Mutating an antibody Fv against a SnoaL-like protein

The target was a SnoaL-like domain-containing protein, and the site was a mostly helical surface bordered by loops, mixing hydrophobic and charged side chains.

Target sequence: MGLTAMESNLDIIRATYEGASEENVRNLLAALAPNATWTEAAGFPYAGTYTGPEAIIANVFQRLATEWIDYRAEVHTYLADGDRVAAFGVYSGTYRKTGKAMTATFAHLYRLKDGKIVSMEQYVDSAMVRQALVD

Starting Fv: VH: EVQLVQSGAEVKKPGSSVKVSCKASGGTEDAYAISWVRQAPGQGLEWMGGITPEFGKANYAQKFQGRVTITADESTSTAYMELSSLRSEDTAVYYCARGDLITLGFGIWGQGTLVTVSS VL: NFMLTQPHSVSESPGKTVTISCTRSSGGDGSNLVYWYQQRPGSAPTTVIYREDKNLSGVPDRFSGSIDSSSNSASLTISGLKTEDEADYYCQSPDLNFKSTVFGGGTKLTVL

Co-folded model of the target and the binder:
């Protein structure tokens, strides 16, 4: 029973990273609680806390898709414990305005309740990201 | 695999309203947006507005604010565009187009609906 | 809001290469993603390509897009021109600040 709930939370989070980009977004939208909070780290170009699926899409995912070429979040390690899942990986992408590529390590810390994401907090090597934003 | 089928041509009098439908078939589970784009005879493409059915919120081009209403019915996979206070310059082909919710480009277009406004 | 400016018409001979420009009137919201659509007379538009991402199946490799961020412009390049390429071409870019989108005025391509 407890292992099944923890495995389910992990599977939910994996599904938001491991498929094709359109599948990942669809799975994320299905998993987000209506009032989920999504925090992008200070120093990241889209820094802030956004509430609810519409705000998350508009302020984060649409910006990434329109301002970056081939922006990816590739997870290499997951940790799951109770209602928490952490995903560790590397961002990569090229900033369209400068043509500069970057790679930056990240961690995403999720909390889930009843199989829904209620919060995400991003940790990122923002220095590596920000170097791509300027000539 | 996704197709957008629009309602048929309409002839309308000035001052009336028109409501055009756009039904999606074949794979409606992806996150998407539906936009309405019109083209007057001999003219270019003009975006009117769009809706993300999952969020139920419509956005409108400033030119059409107050005259256009865009809605969607997820249970029937159908979007609607209603244009009120019609004038002769509203004579155009009206297209619906399905776009990616994230990248915001249009991948699939309806066949178009000719609306003729004449007295 | 911004505007997208395209040449009114371009022409070139079969087998040659043509480039259609799309210039944005301001730097705006930082968005540089540009889509291109082809419209033959009497037909609905079809999606041709956007810049360096070729995710759209069925579009010939001779169609390609590019972005020049320093000049706020995009280009559609068609090599090996064929008579069936004769159409109107539109560029389009989203305007995230106004939750809207903008089309260019369109370019008529004639293949002589």
């Amino acid at each position: 029973m407890g292992l099944t709930a923890m495995e389910s939370n992990l599977d939910i989070i994996r599904a938001t990273y491991e498929g094709a980009s359109e599948e990942n977004v669809r799975n994320l939208l299905a998993a987000l609680a209506p009032n989920a909070t999504w925090t992008e780290a200070a120093g990241f170009p889209y820094a802030g806390t956004y509430t609810g699926p519409e705000a998350i899409i508009a302020n984060v995912f649409q910006r990434l898709a329109t301002e970056w070429i081939d922006y990816r979040a590739e997870v290499h390690t997951y940790l799951a414990d109770g209602d928490r899942v952490a995903a560790f990986g590397v961002y990569s992408g090229t900033y369209r305005k400068t043509g500069k590529a970057m790679t930056a390590t990240f961690a995403h810390l999720y909390r889930l309740k009843d199989g829904k994401i209620v919060s995400m907090e991003q940790y990122v090597d923002s220095a590596m990201v920000r170097q791509a934003l300027v000539d | 695999e996704v197709q957008l089928v629009q309602s048929g041509a309409e002839v309308k009098k000035p001052g009336s309203s028109v409501k055009v439908s756009c039904k999606a078939s074949g794979g409606t589970e992806d996150a998407y947006a539906i936009s309405w784009v019109r083209q007057a005879p001999g003219q270019g493409l003009e975006w009117m507005g769009g809706i993300t059915p999952e969020f139920g919120k419509a956005n409108y081009a400033q030119k059409f604010q107050g005259r256009v209403t865009i809605t969607a019915d997820e249970s029937t996979s159908t979007a609607y565009m209603e244009l009120s206070s019609l004038r002769s310059e509203d004579t155009a082909v009206y297209y619906c187009a399905r776009g990616d919710l994230i990248t915001l480009g249009f991948g699939i277009w309806g066949q178009g609906t000719l609306v003729t406004v004449s007295s | 809001n911004f505007m997208l400016t395209q040449p009114h018409s371009v022409s070139e001979s079969p087998g040659k290469t043509v480039t259609i420009s799309c210039t944005r009137s301001s730097g705006g919201d930082g968005s540089n993603l540009v889509y291109w659509y082809q419209q033959r007379p009497g037909s609905a538009p079809t999606t041709v390509i956007y810049r360096e991402d070729k995710n759209l199946s069925g579009v010939p490799d001779r169609f390609s897009g590019s972005i020049d961020s320093s000049s706020n412009s995009a280009s559609l390049t068609i090599s090996g021109l064929k008579t069936e390429d004769e159409a109107d071409y539109y560029c389009q870019s989203p305007d995230l600040n106004f939750k809207s989108t903008v089309f260019g005025g369109g370019t008529k391509l004639t293949v002589l």

Binder residues are labelled VH or VL and numbered sequentially along each chain; unlabelled residues belong to the target. All structures and binding effects were computed rather than measured, so however plausible, they remain predictions. The starting Fv served as the first lead.

1. VH Phe55 to Asn and VH Ile102 to Tyr changed two hydrophobic contacts: the CDR-H2 ring lay against Leu29, Pro53 and Glu54, and the CDR-H3 isoleucine against Val25, Ile57 and Phe61. Predicted affinity decreased sharply. The Fv docked differently, with the tyrosine keeping the old partners and adding Glu22, while the asparagine found none. Losing the ring's packing probably contributed.

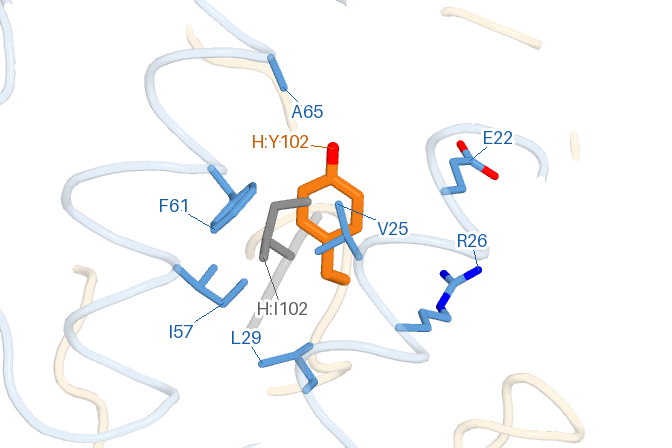
VH Ile102 to Tyr near Glu22, Val25, Ile57 and Phe61, with the old binder overlaid on the new pose (old side chain gray, new orange, target blue). Only one of the repeated predictions is pictured each time, with dashes for its possible hydrogen bonds; a bond that most other predictions lack is treated as absent in the text.

2. VH Leu104 to Asn replaced a side chain resting on Gln62, and VL Gly30 to Asn a residue grazing Glu67 and Lys97. The result was a large predicted loss. Neither asparagine held a contact, and VL Leu96 left Arg63, suggesting that packing was lost with no hydrogen bond in return.

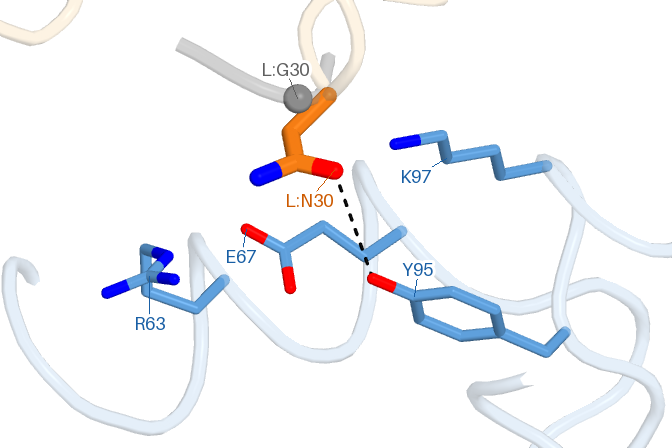
VL Gly30 to Asn, with Arg63, Glu67, Tyr95 and Lys97.

3. This variant combined VH Phe55 to Asp at the Leu29 patch, VH Lys57 to His at a salt bridge with Glu54, and VL Ser31 to Thr at a glancing contact with Thr66. It was predicted to destabilize the complex greatly. No reliable pose emerged, though adding an acid near Glu54 while removing its positive partner would plausibly be unfavorable.

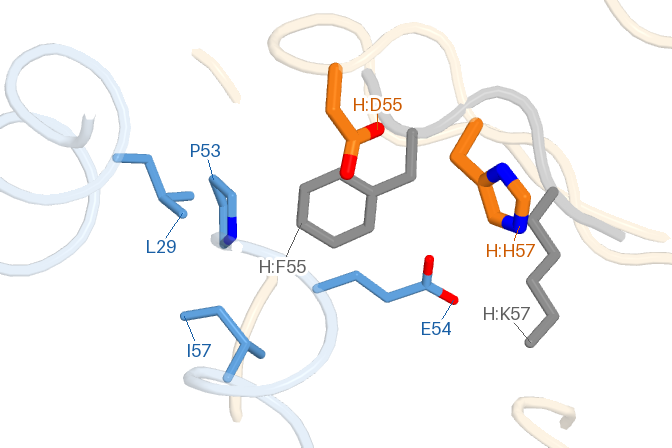
VH Phe55 to Asp and VH Lys57 to His, with Leu29, Pro53, Glu54 and Ile57.

4. VH Leu101 to Phe and VL Asp29 to Pro altered residues making backbone hydrogen bonds to Gln62 and Arg63, respectively; VL Leu96 to Arg altered one lying across Gln62, Arg63 and Thr66. Predicted binding diminished steeply. The phenylalanine reached Leu29, the proline disengaged, and the arginine sat near Arg63. Charge repulsion may have hurt, as may the displacement of VH Ile102 from Ile57 and Phe61.

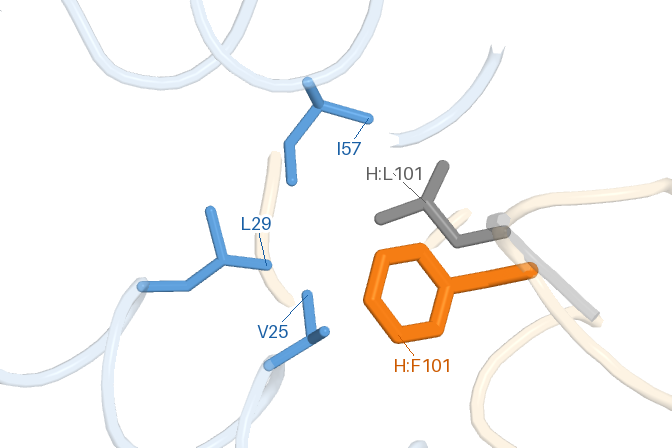
VH Leu101 to Phe, with Val25, Leu29 and Ile57.

5. VH Leu101 to Ile and VH Ile102 to Tyr revisited the Gln62 backbone bond and the Val25 patch, alongside VL Arg51 to Gln beside the like-charged Arg96. A large predicted loss followed. The pose shifted: VH Ile101 met Ile57, the tyrosine lay on Phe61, Gln62 and Ala65, and VH Asp30 lost its salt bridge to Arg26. Both tyrosine variants had moved the Fv, suggesting that the ring was too bulky here.

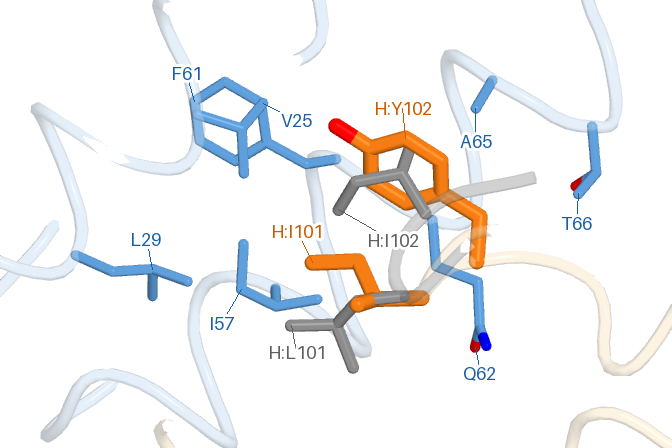
VH Leu101 to Ile and VH Ile102 to Tyr, with Val25, Ile57, Phe61, Gln62 and Ala65.

6. VH Thr103 to Ile changed a faint contact with Ala65, VL Asn32 to Val faint contacts with Thr66, Arg96 and Lys97, and VL Leu96 to Phe the packing around Arg63. Predicted affinity decreased. The isoleucine stayed marginal and the valine disengaged. The phenylalanine kept Gln62 and Thr66 but not Arg63, and VH Leu104 left Gln62, perhaps reflecting a poorer fit along this helix.

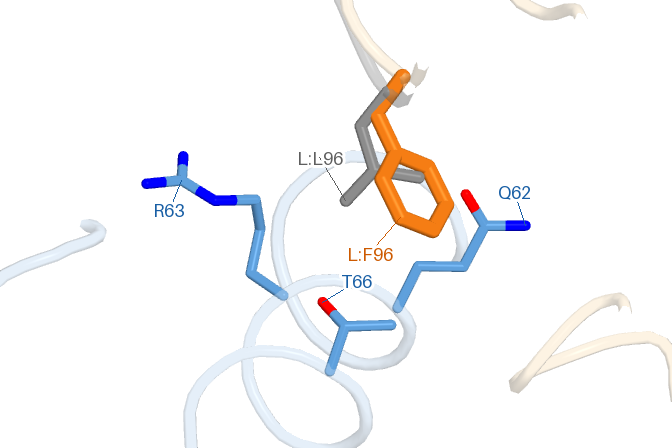
VL Leu96 to Phe, with Gln62, Arg63 and Thr66.

7. VL Arg51 to Lys and VL Glu52 to Ala changed the CDR-L2 pair facing Arg96, where the glutamate formed a salt bridge. They were predicted to diminish binding markedly. The alanine made no lasting contact and the lysine stayed near Arg96, so repulsion probably remained without the compensating attraction. Packing around Gln62 also rearranged.

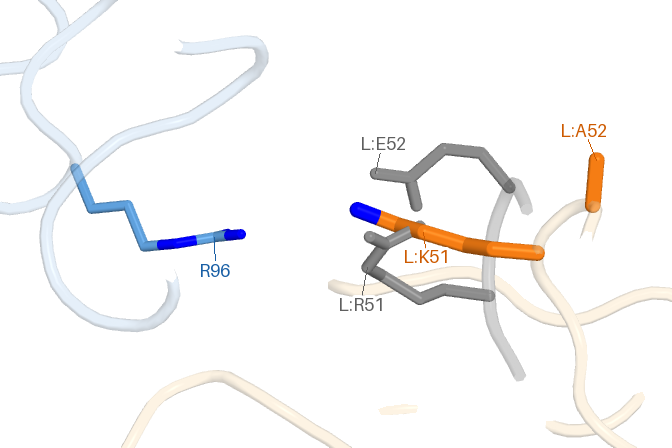
VL Arg51 to Lys and VL Glu52 to Ala beside Arg96, with the old binder overlaid on the new pose.

8. VL Arg51 to Trp and VL Glu52 to Leu made the same pair hydrophobic, while VL Gly27 to Met changed a noncontacting position. Predicted affinity decreased greatly. The tryptophan only brushed Ala65, the leucine only brushed Asp70, and the methionine found no partner. Removing the repulsion apparently did not make up for losing the salt bridge.

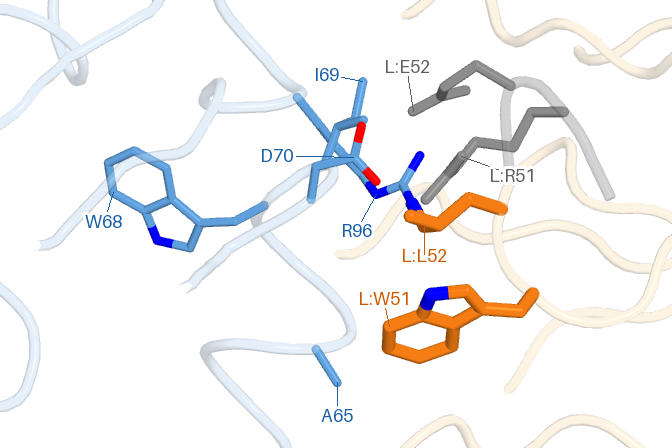
VL Arg51 to Trp and VL Glu52 to Leu near Ala65, Asp70 and Arg96, with the old binder overlaid on the new pose.

9. VH Ala31 to Asn and VL Ser31 to Leu replaced small residues that skimmed Leu29 and Thr66, respectively. The pair was predicted to stabilize the complex, and this variant became the current lead. The asparagine hydrogen-bonded to the Glu22 backbone and nestled against Val25 and Arg26, a plausible source of the gain. The leucine had no steady contact, but neighboring VL Asn32 gained a backbone hydrogen bond to Arg96, so either mutation may have helped.

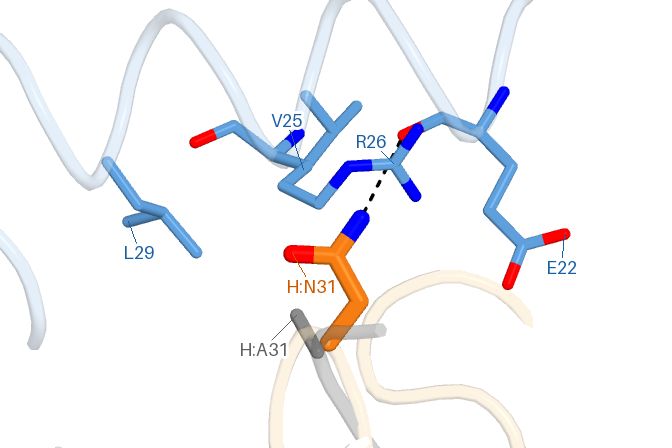
VH Ala31 to Asn, with Glu22, Val25, Arg26 and Leu29.

10. VH Asp100 to His replaced an acid close to Glu22, VL Gly30 to Val a residue now out of contact, and VL Leu33 to Ala one resting on Thr66. Predicted affinity increased, and all three were carried forward. The histidine hydrogen-bonded to Glu22, the valine met Lys97, and the alanine still reached Thr66, although VL Asp29 lost a salt bridge to Arg63. Exchanging repulsion for a hydrogen bond likely helped, but that mutation was not tested alone.

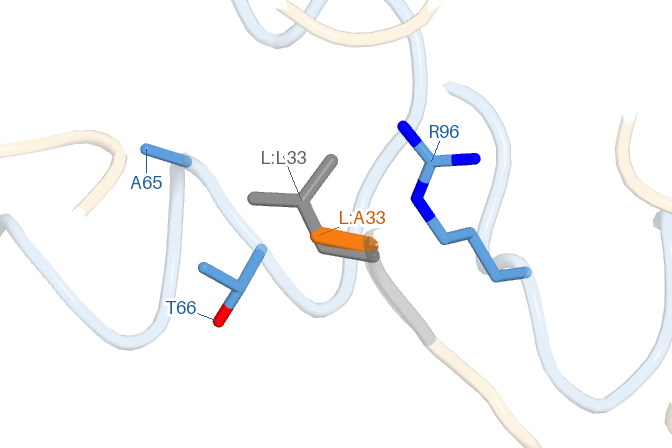
VL Leu33 to Ala, with Ala65, Thr66 and Arg96.

11. VH Asn31 to Gly, VH Lys57 to Pro and VH Leu104 to Ile changed residues that, in the current lead, leaned on Leu29, Glu54 and Gln62, respectively. The predicted loss was large. The Fv could not be placed confidently, so contacts offered no explanation; glycine and proline may have disturbed the loop shapes.

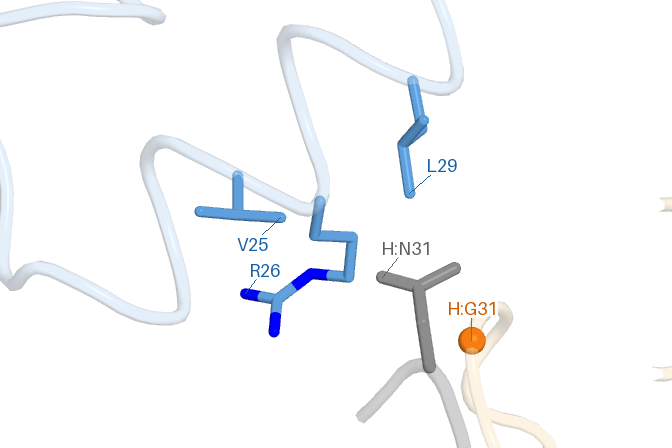
VH Asn31 to Gly near Val25, Arg26 and Leu29, with the variant overlaid on the earlier design's pose.

12. VL Arg51 to Tyr replaced an arginine by now salt-bridged to Glu22, and VL Leu96 to Asp the leucine on Gln62 and Arg63. Together they were predicted to destabilize the complex strongly. The tyrosine lay against Arg96 and hydrogen-bonded to it, but the aspartate found no partner and VH His100 lost its bond to Glu22. The losses at Glu22 and the missing leucine probably outweighed the new contacts.

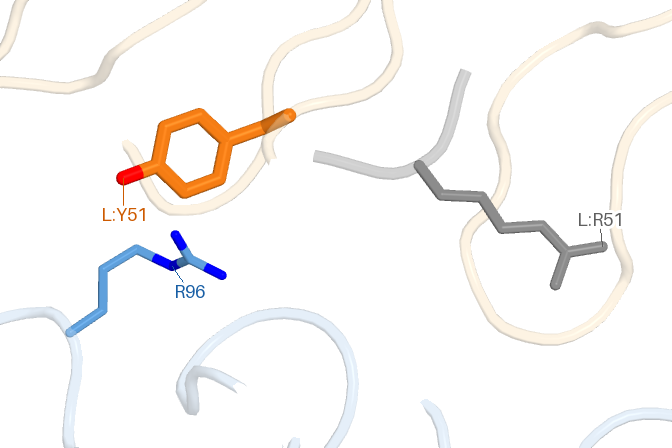
VL Arg51 to Tyr beside Arg96, with the old binder overlaid on the new pose.

13. VH Phe55 to Thr and VH Leu104 to Thr shortened the side chains on the Leu29 patch and Gln62, respectively. Predicted affinity decreased sharply. VH Thr104 still touched Gln62, whereas VH Thr55 lost the target, probably being too small to cover the ring's footprint.

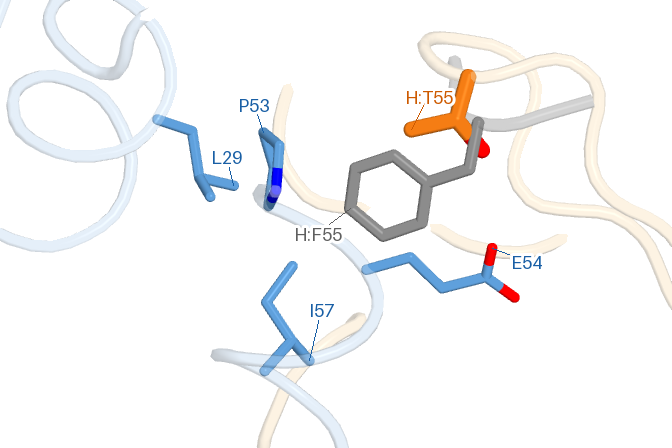
VH Phe55 to Thr, with Leu29, Pro53, Glu54 and Ile57.

14. VH Phe55 to Asn, at that same patch, came with VL Arg51 to Ser at the Glu22 salt bridge. This was predicted to diminish binding. The asparagine merely grazed Glu54, the serine lost contact, and VL Asp53 approached the like-charged Asp70. Poorer packing and electrostatics could both have contributed.

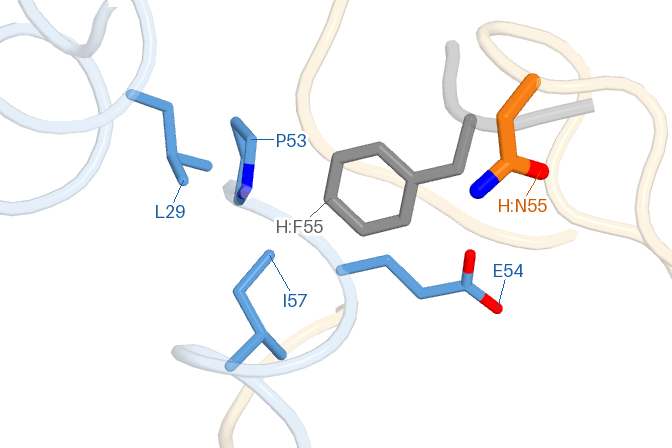
VH Phe55 to Asn, with Leu29, Pro53, Glu54 and Ile57.

15. VH Asp30 to Ser replaced the salt-bridge partner of Arg26, and VH Glu54 to Ile a residue skimming Leu29. Predicted affinity was essentially unchanged, and the current lead was retained. The serine lost the bridge and the isoleucine remained peripheral, suggesting that this charge pair mattered little, unless the mutations offset each other.

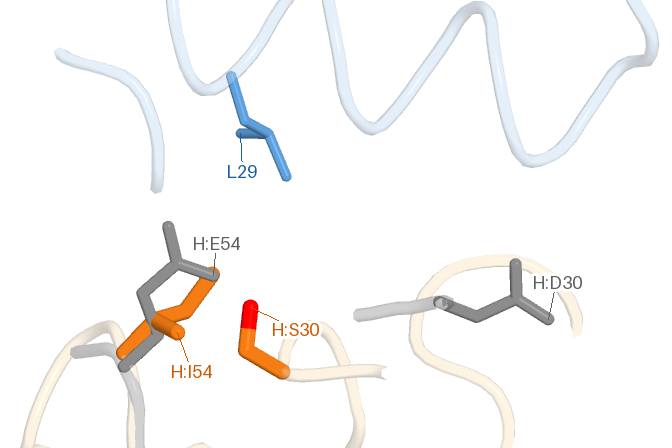
VH Asp30 to Ser and VH Glu54 to Ile with Leu29, the old binder overlaid on the new pose.

16. VH Lys57 to Thr changed the residue lying against Glu54, while VH Ala33 to Ile and VL Phe98 to Leu changed positions without steady contacts. A predicted gain made this variant the current lead. The threonine kept the packing and added a hydrogen bond to Glu54, its hydroxyl plausibly suiting the carboxylate. The other two stayed out of contact, though they may have helped indirectly.

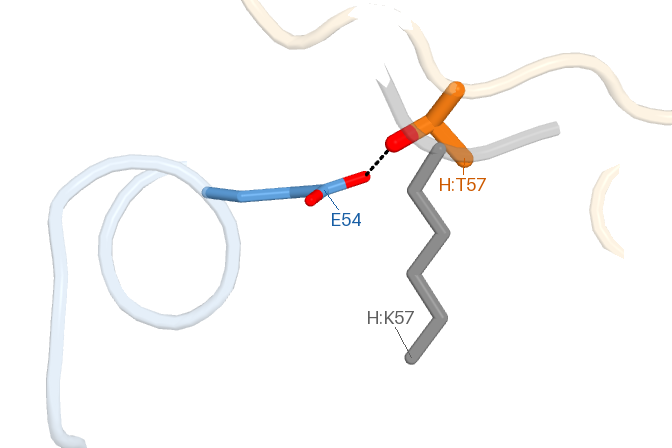
VH Lys57 to Thr, with the target's Glu54.

Variant 16 was the best overall, combining the mutations of variants 9, 10 and 16 for a large predicted gain over the start, with a confidently modelled interface.

Final Fv: VH: EVQLVQSGAEVKKPGSSVKVSCKASGGTEDNYIISWVRQAPGQGLEWMGGITPEFGTANYAQKFQGRVTITADESTSTAYMELSSLRSEDTAVYYCARGHLITLGFGIWGQGTLVTVSS VL: NFMLTQPHSVSESPGKTVTISCTRSSGGDVLNAVYWYQQRPGSAPTTVIYREDKNLSGVPDRFSGSIDSSSNSASLTISGLKTEDEADYYCQSPDLNLKSTVFGGGTKLTVL

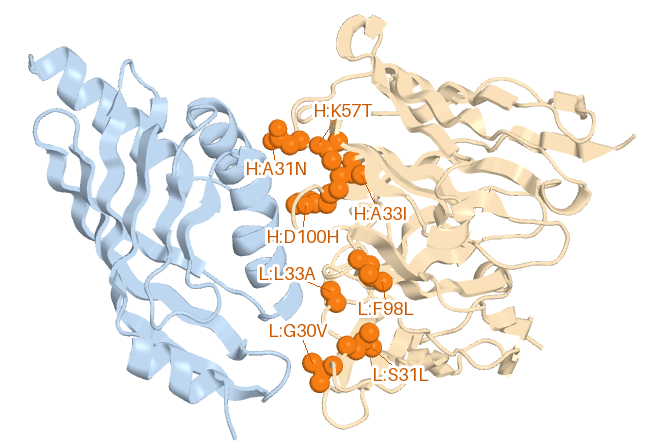
The final complex, with the target pale blue, the binder pale orange and side chains that differ from the start as orange spheres.

Against this target, the predictions favor hydrophobic anchors: an aromatic ring at VH 55 over Leu29, Pro53 and Glu54, isoleucine at VH 102 against Val25, Ile57 and Phe61, and leucines at VH 101, VH 104 and VL 96 around Gln62. Around these, they favor complementary polar partners: VH His100 and VL Arg51 for Glu22, VH Thr57 for Glu54, and VL Glu52 for Arg96. Compact side chains complete the edges, with VH Asn31 on Leu29, VL Val30 on Lys97 and VL Ala33 on Thr66.

They disfavor small polar residues at VH 55, tyrosine at VH 102, either charge at VL 96, an acid facing Glu22, and loss of the Arg96 salt bridge. Because every variant carried several mutations, each of these preferences remains an inference.